Binding the helix and strand edge of TusB

TusB from Marinomonas poses a mixed chemical problem: a strand offers backbone hydrogen bonds, while the helix beside it presents both greasy and charged side chains. A binder must make up for the water it displaces from each.

The target sequence is: MQLHQLNQHTYSETIEETWRHSLQKGDALVLIEEAILRTIHQKKMLKSLIEKQGISLYYLQADAQAYGLTPDIGCALDDTQWVGITLRADSNISW

The starting minibinder, 63 residues long, is: RRPPKPFTFIVGRFASARSIARLLDVFERVINEFIAEGVDPNLVDKAIAFYNVVRRAYLRFTQ

None of these binders has been made or assayed, so all structures and outcomes are computed. Each step is compared with the parent sequence, the best design up to that point. Replacements are always in the binder.

Problem: Phe9, on the binder's strand, rests against target Asn92 and Ser94. What does F9Y do?

Solution: The replacement is predicted to be neutral, and Phe9 stays. Tyrosine keeps both contacts and adds a hydrogen bond to target Ser94, which may only repay the cost of taking its hydroxyl out of water.

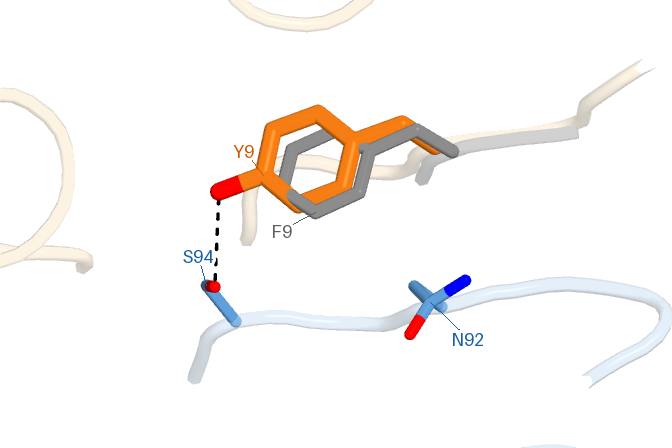
F9Y beside target Asn92 and Ser94, with the old side chain gray, the new one orange and target residues blue. The close-ups each come from a single predicted structure, whose polar contacts are dashed; the discussion ignores those that don't recur across predictions.

Problem: Phe14, in the loop after the binder's strand, touches target Ile15. How does F14G fare?

Solution: The modelled interface improves, and Gly14 is kept. Its backbone hydrogen-bonds to target Gln8, while binder Arg13 meets target Ile15 and binder Ala15 pairs with the backbone of target Trp95. Glycine probably lets the loop settle closer.

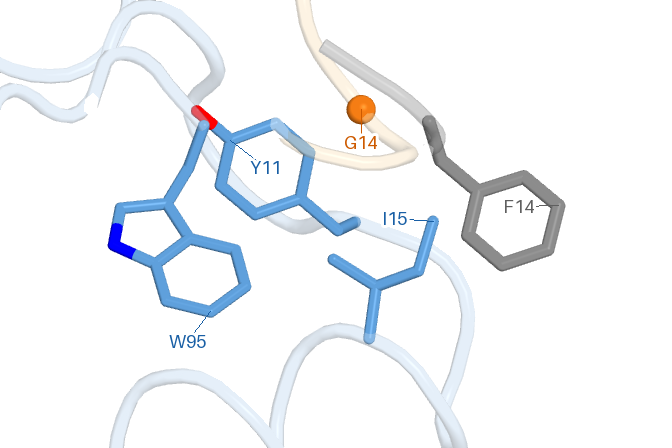
F14G near target Tyr11, Ile15 and Trp95.

Problem: The binder's loop residue Arg13 touches target Ile15, and Phe27 on its first helix covers target Val83, Thr86 and Leu87. What follows from R13P+F27L?

Solution: The pair is predicted to be beneficial and joins the parent sequence. Pro13 contacts target Ile15 and Trp95. Leu27 retains only target Val83, but binder Ala47 now reaches target Leu87. Proline may stiffen the loop and leucine may let the helices sit closer, though their effects cannot be separated.

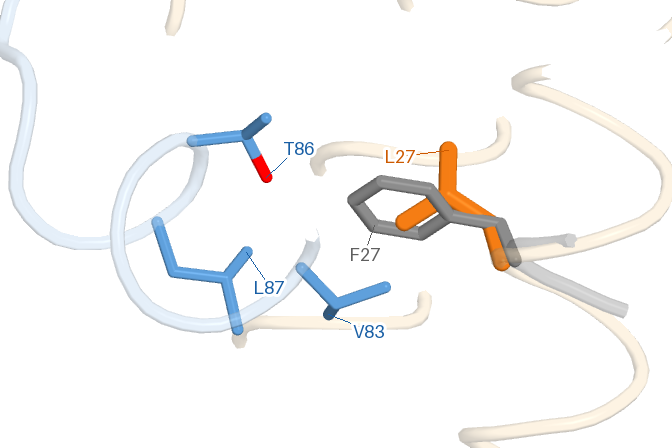
F27L with target Val83, Thr86 and Leu87.

Problem: Thr8 on the binder's strand touches target Ser91 and pairs with the backbone of Asn92, while Ala47 on its second helix meets target Leu87. What about T8Q+A47F?

Solution: The modelled interface deteriorates sharply, so neither is kept. Both positions hold their contacts, but binder Val30, Phe34 and Lys46 lose interactions with target Asp79, Thr80 and Leu87, respectively. The added ring may wedge the helices away, although glutamine could contribute.

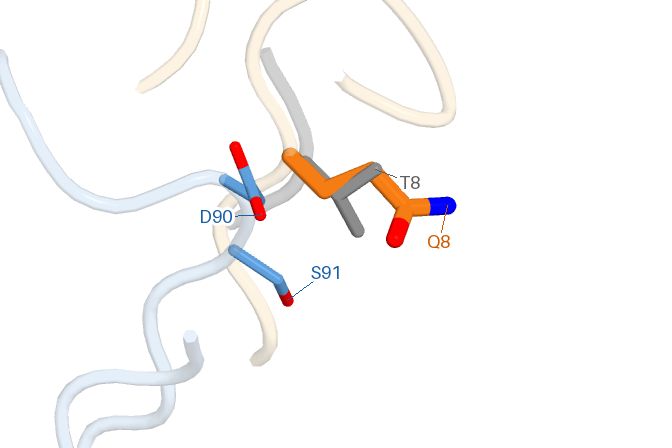
T8Q beside target Asp90 and Ser91.

Problem: Arg29 on the binder's first helix forms a salt bridge with target Asp79, and Phe50 on its second lies against target Thr86, Leu87 and Asn92. How does R29Q+F50I compare?

Solution: It is predicted to destabilize the complex greatly and is dropped. Gln29 only grazes target Asp79, Ile50 keeps only target Leu87, and other packing is lost. Both the missing charge and the shorter hydrophobic reach plausibly matter.

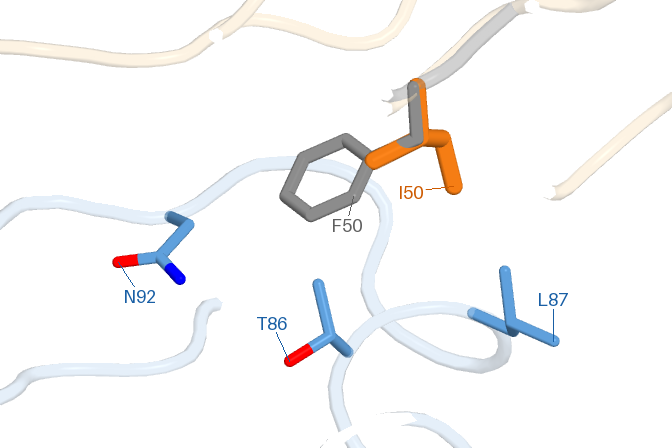
F50I with target Thr86, Leu87 and Asn92.

Problem: On the binder's first helix, Arg22 forms salt bridges with target Glu33 and Asp63, and Phe34 touches target Thr80. What does R22H+F34W do?

Solution: This step is predicted to stabilize the complex, and both replacements carry forward. His22 hydrogen-bonds to target Glu33 and leans on Trp82, while Trp34 spans target Thr80, Val83 and Leu87. Added ring packing may outweigh the lost salt bridges.

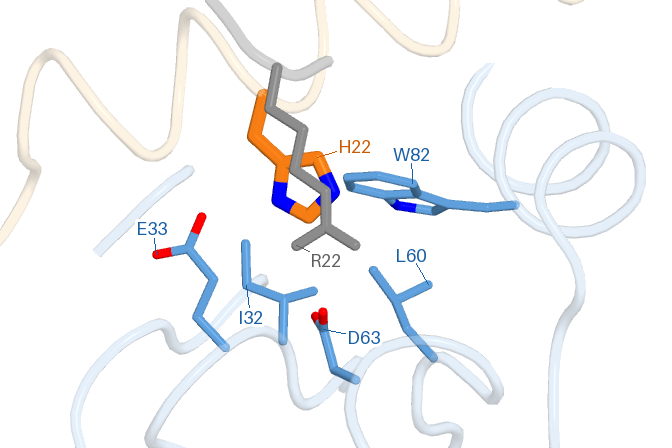
R22H among target Ile32, Glu33, Leu60, Asp63 and Trp82.

Problem: Val11 on the binder's strand makes only glancing contact with target Ser94. Does V11L matter?

Solution: It is predicted to be deleterious, so Val11 remains. Leucine makes the same faint contact, leaving the result unexplained, though β-branched valine generally suits strands better.

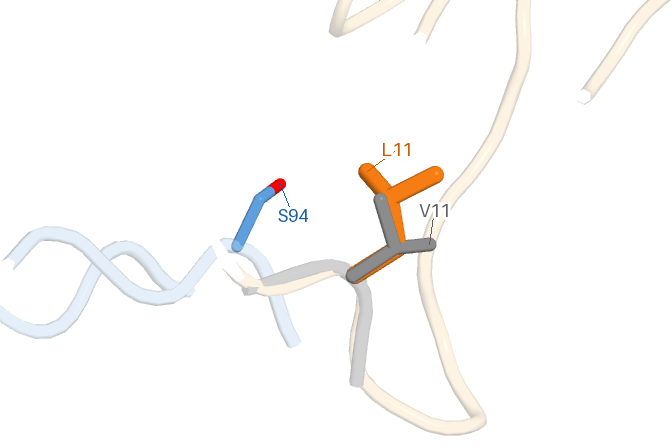
V11L beside target Ser94.

Problem: Gly12 in the binder's loop pairs with the backbone of target Ser94, and Val30 on its first helix sits against target Asp79, Thr80 and Val83. What happens with G12H+V30R?

Solution: The pair is predicted to be strongly deleterious and is discarded. No reliable binding arrangement emerges, so new contacts cannot be read. Either larger side chain might crowd its site.

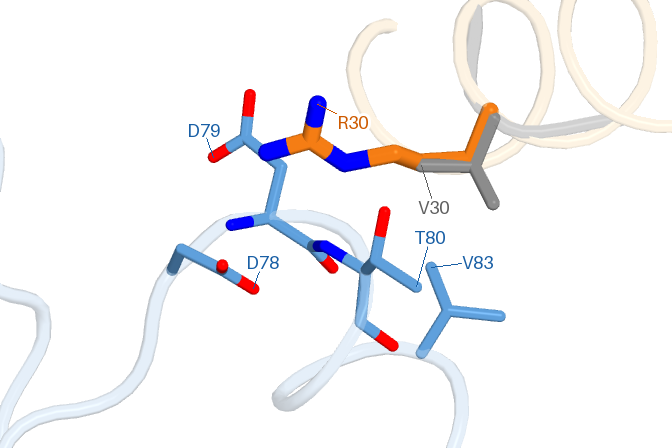
V30R, laid onto the parent's pose, with target Asp78, Asp79, Thr80 and Val83.

Problem: Leu23 on the binder's first helix rests on target Trp82. How does L23Y fare?

Solution: The modelled interface deteriorates markedly, and Leu23 stays. Tyrosine touches target Trp82 and Thr86 and hydrogen-bonds to the latter, but binder Phe9 loses target Asn92, and binder Ser16 and Ser19 lose contacts with target Asn7. Fitting the longer, polar side chain probably displaces its neighbours.

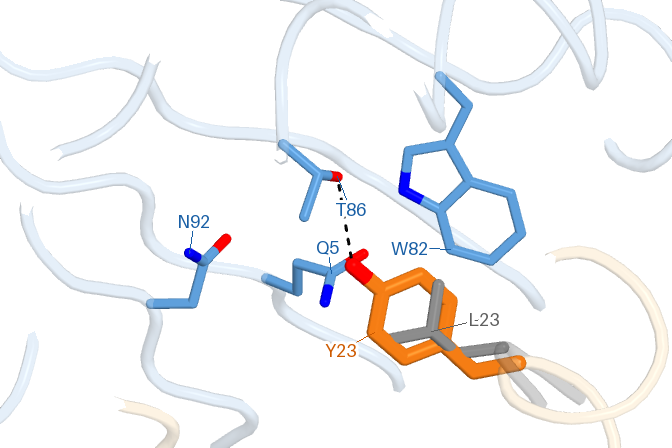
L23Y among target Gln5, Trp82, Thr86 and Asn92.

Problem: Ile10 on the binder's strand touches target Ile93 and pairs with Asn92 and Ser94. The backbone of binder Gly14 bonds to target Gln8 and Trp95. What does I10M+G14S do?

Solution: It is predicted to destabilize the complex and is set aside. Met10 preserves the strand contacts, whereas Ser14 trades both hydrogen bonds for contact with target Tyr11. The loop may need glycine's flexibility, though methionine could share the blame.

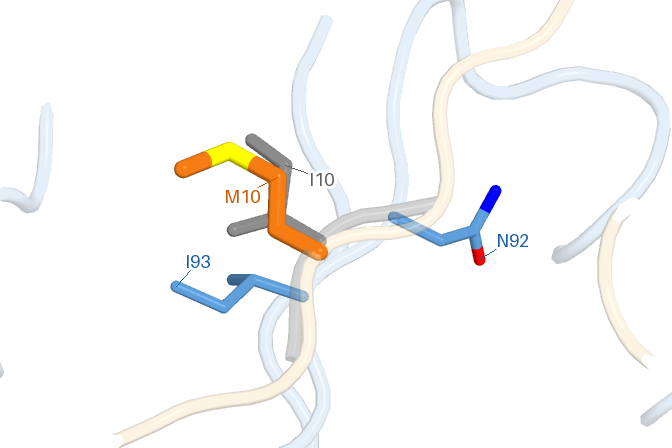
I10M beside target Asn92 and Ile93.

Problem: Lys46 on the binder's second helix lies against target Leu87 and hydrogen-bonds to its backbone. What follows from K46D?

Solution: The modelled interface improves greatly, and Asp46 enters the parent sequence. It scarcely reaches target Leu87, whose backbone now bonds to binder Lys5. That exchange hardly explains so large a gain, but a negative charge may ease repulsion around binder Lys5 and target Arg88.

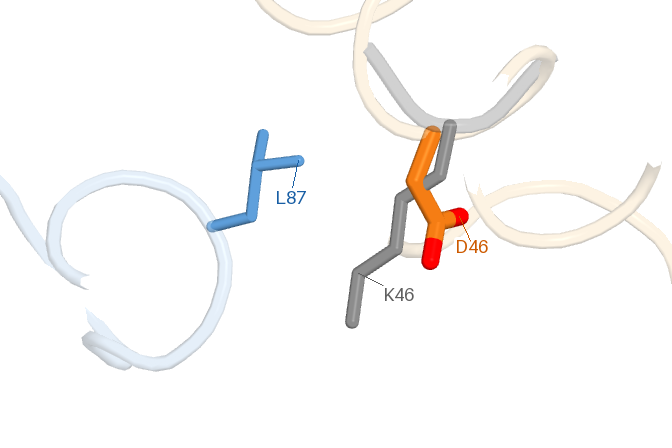
K46D beside target Leu87.

Problem: The binder's own Glu33, on its first helix, just brushes target Thr80. Does E33A matter?

Solution: The modelled interface is essentially unchanged, and glutamate stays. Alanine makes no lasting target contact, suggesting a peripheral position.

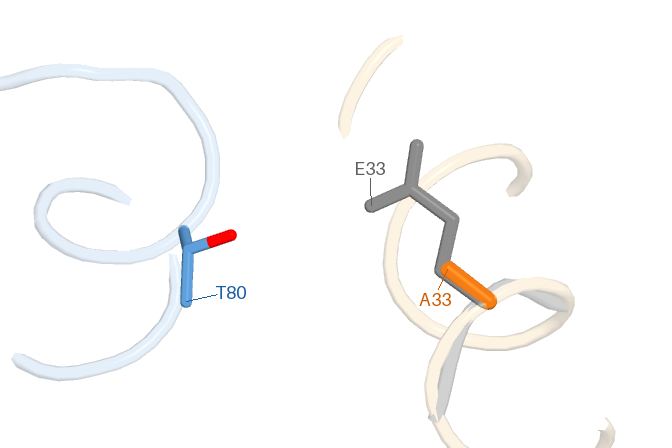
E33A near target Thr80.

Problem: Binder Leu27 contacts target Val83, while binder Glu33 skims target Thr80. How does L27E+E33Q compare?

Solution: The step is predicted to be severely deleterious and is rejected. The complex cannot be modelled with confidence. Since binder position 33 tolerates alanine, the likelier cause is the charge of Glu27 against a nonpolar surface.

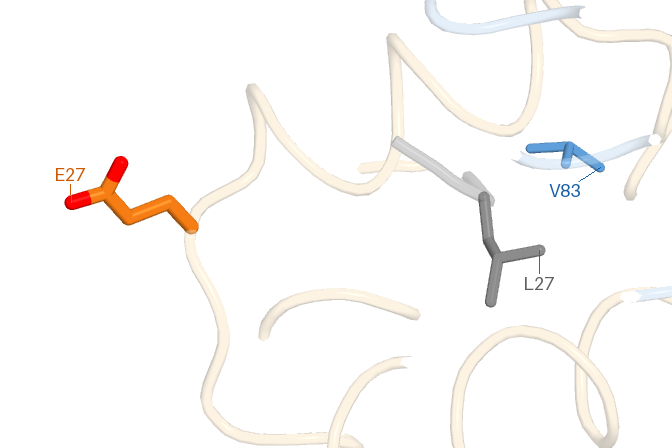
L27E, laid onto the parent's pose, beside target Val83.

Problem: Binder Ile10 lies on target Ile93, and binder Trp34 covers target Thr80, Val83 and Leu87. What happens with I10E+W34K?

Solution: A large destabilization is predicted, so the parent sequence stands. Glu10 keeps the backbone pairing and touches target Ile93, but Lys34 has no persistent partner, and binder Thr8 and Val30 lose target Ser91 and Thr80, respectively. Charges probably substitute poorly for hydrophobic cover at one or both sites.

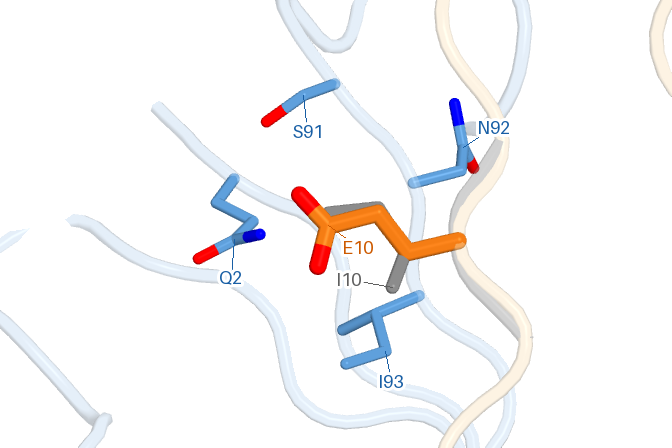
I10E among target Gln2, Ser91, Asn92 and Ile93.

Problem: With binder Trp34 still on target Thr80, Val83 and Leu87, what does W34F do?

Solution: The reversal is predicted to be neutral, and Trp34 is retained. Phenylalanine touches only target Thr80, so the larger ring's extra contacts seem dispensable. This suggests that His22 supplies much of the gain from R22H+F34W.

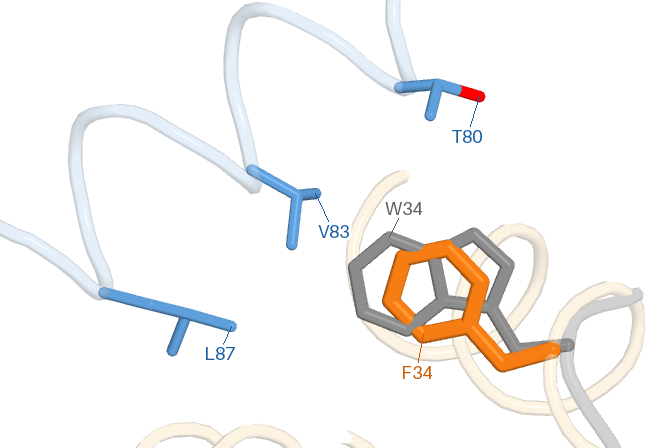
W34F with target Thr80, Val83 and Leu87.

Problem: Binder Leu23 meets target Trp82, and binder Phe50 meets target Thr86, Leu87 and Asn92. How does L23R+F50S fare?

Solution: The modelled interface deteriorates steeply, and neither is adopted. Arg23 hydrogen-bonds to target Gln5 and Asn92 and touches Trp82 and Thr86, but Ser50 hardly reaches target Leu87, and binder His22 loses its bond to target Glu33. New polar contacts apparently cannot offset burying a charge, removing a ring, or both.

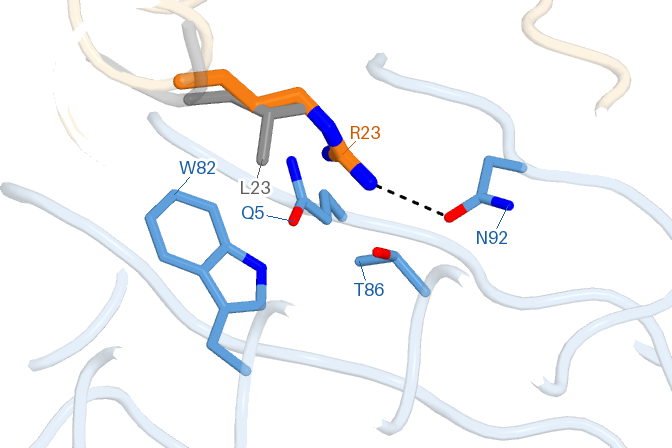
L23R among target Gln5, Trp82, Thr86 and Asn92.

Problem: On the binder's first helix, Ile20 grazes target Ser94, and Val30 nestles against target Asp79, Thr80 and Val83. What does I20H+V30M do?

Solution: It is predicted to be highly deleterious and is not kept. No dependable arrangement is available to explain why. Crowding at binder position 30 would also fit G12H+V30R, but His20 could instead disturb the binder's fold.

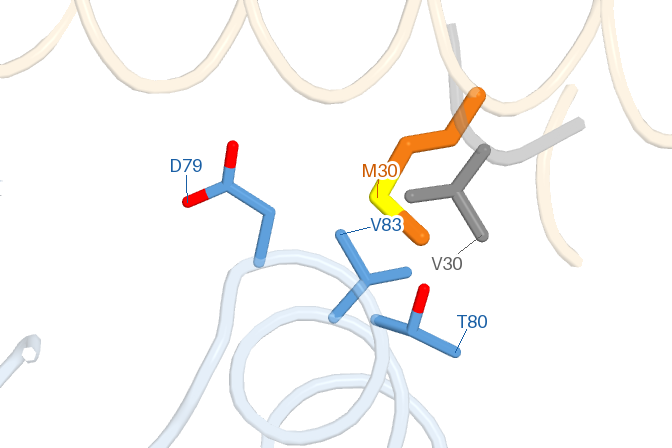
V30M, laid onto the parent's pose, with target Asp79, Thr80 and Val83.

The best design of the series carries R13P+F14G+R22H+F27L+F34W+K46D, and its modelled interface is greatly improved over the start. Its sequence is: RRPPKPFTFIVGPGASARSIAHLLDVLERVINEWIAEGVDPNLVDDAIAFYNVVRRAYLRFTQ

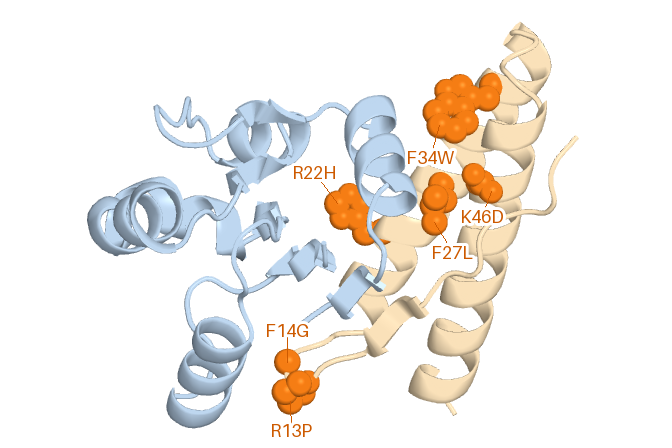
The final complex, with the target pale blue, the binder pale orange and side chains that differ from the start as orange spheres.

Along target residues 92 to 95, the predictions favor backbone pairing by binder Thr8, Ile10, Gly12, Gly14 and Ala15, with valine at 11 and a Pro13–Gly14 loop. Against target Trp82, Val83 and Leu87, they favor modest aliphatic side chains at binder positions 23, 26, 27, 30 and 47, and aromatic rings at 34 and 50. Around that patch, they favor His22 by target Glu33, Arg29 opposite target Asp79, and aspartate over lysine at binder position 46. Several of these preferences rest on paired replacements, and that at position 26 on contacts alone. The predictions disfavor charges in the hydrophobic patch, extra bulk at its snug positions, and side-chain hydrogen bonds gained at the expense of neighbouring contacts.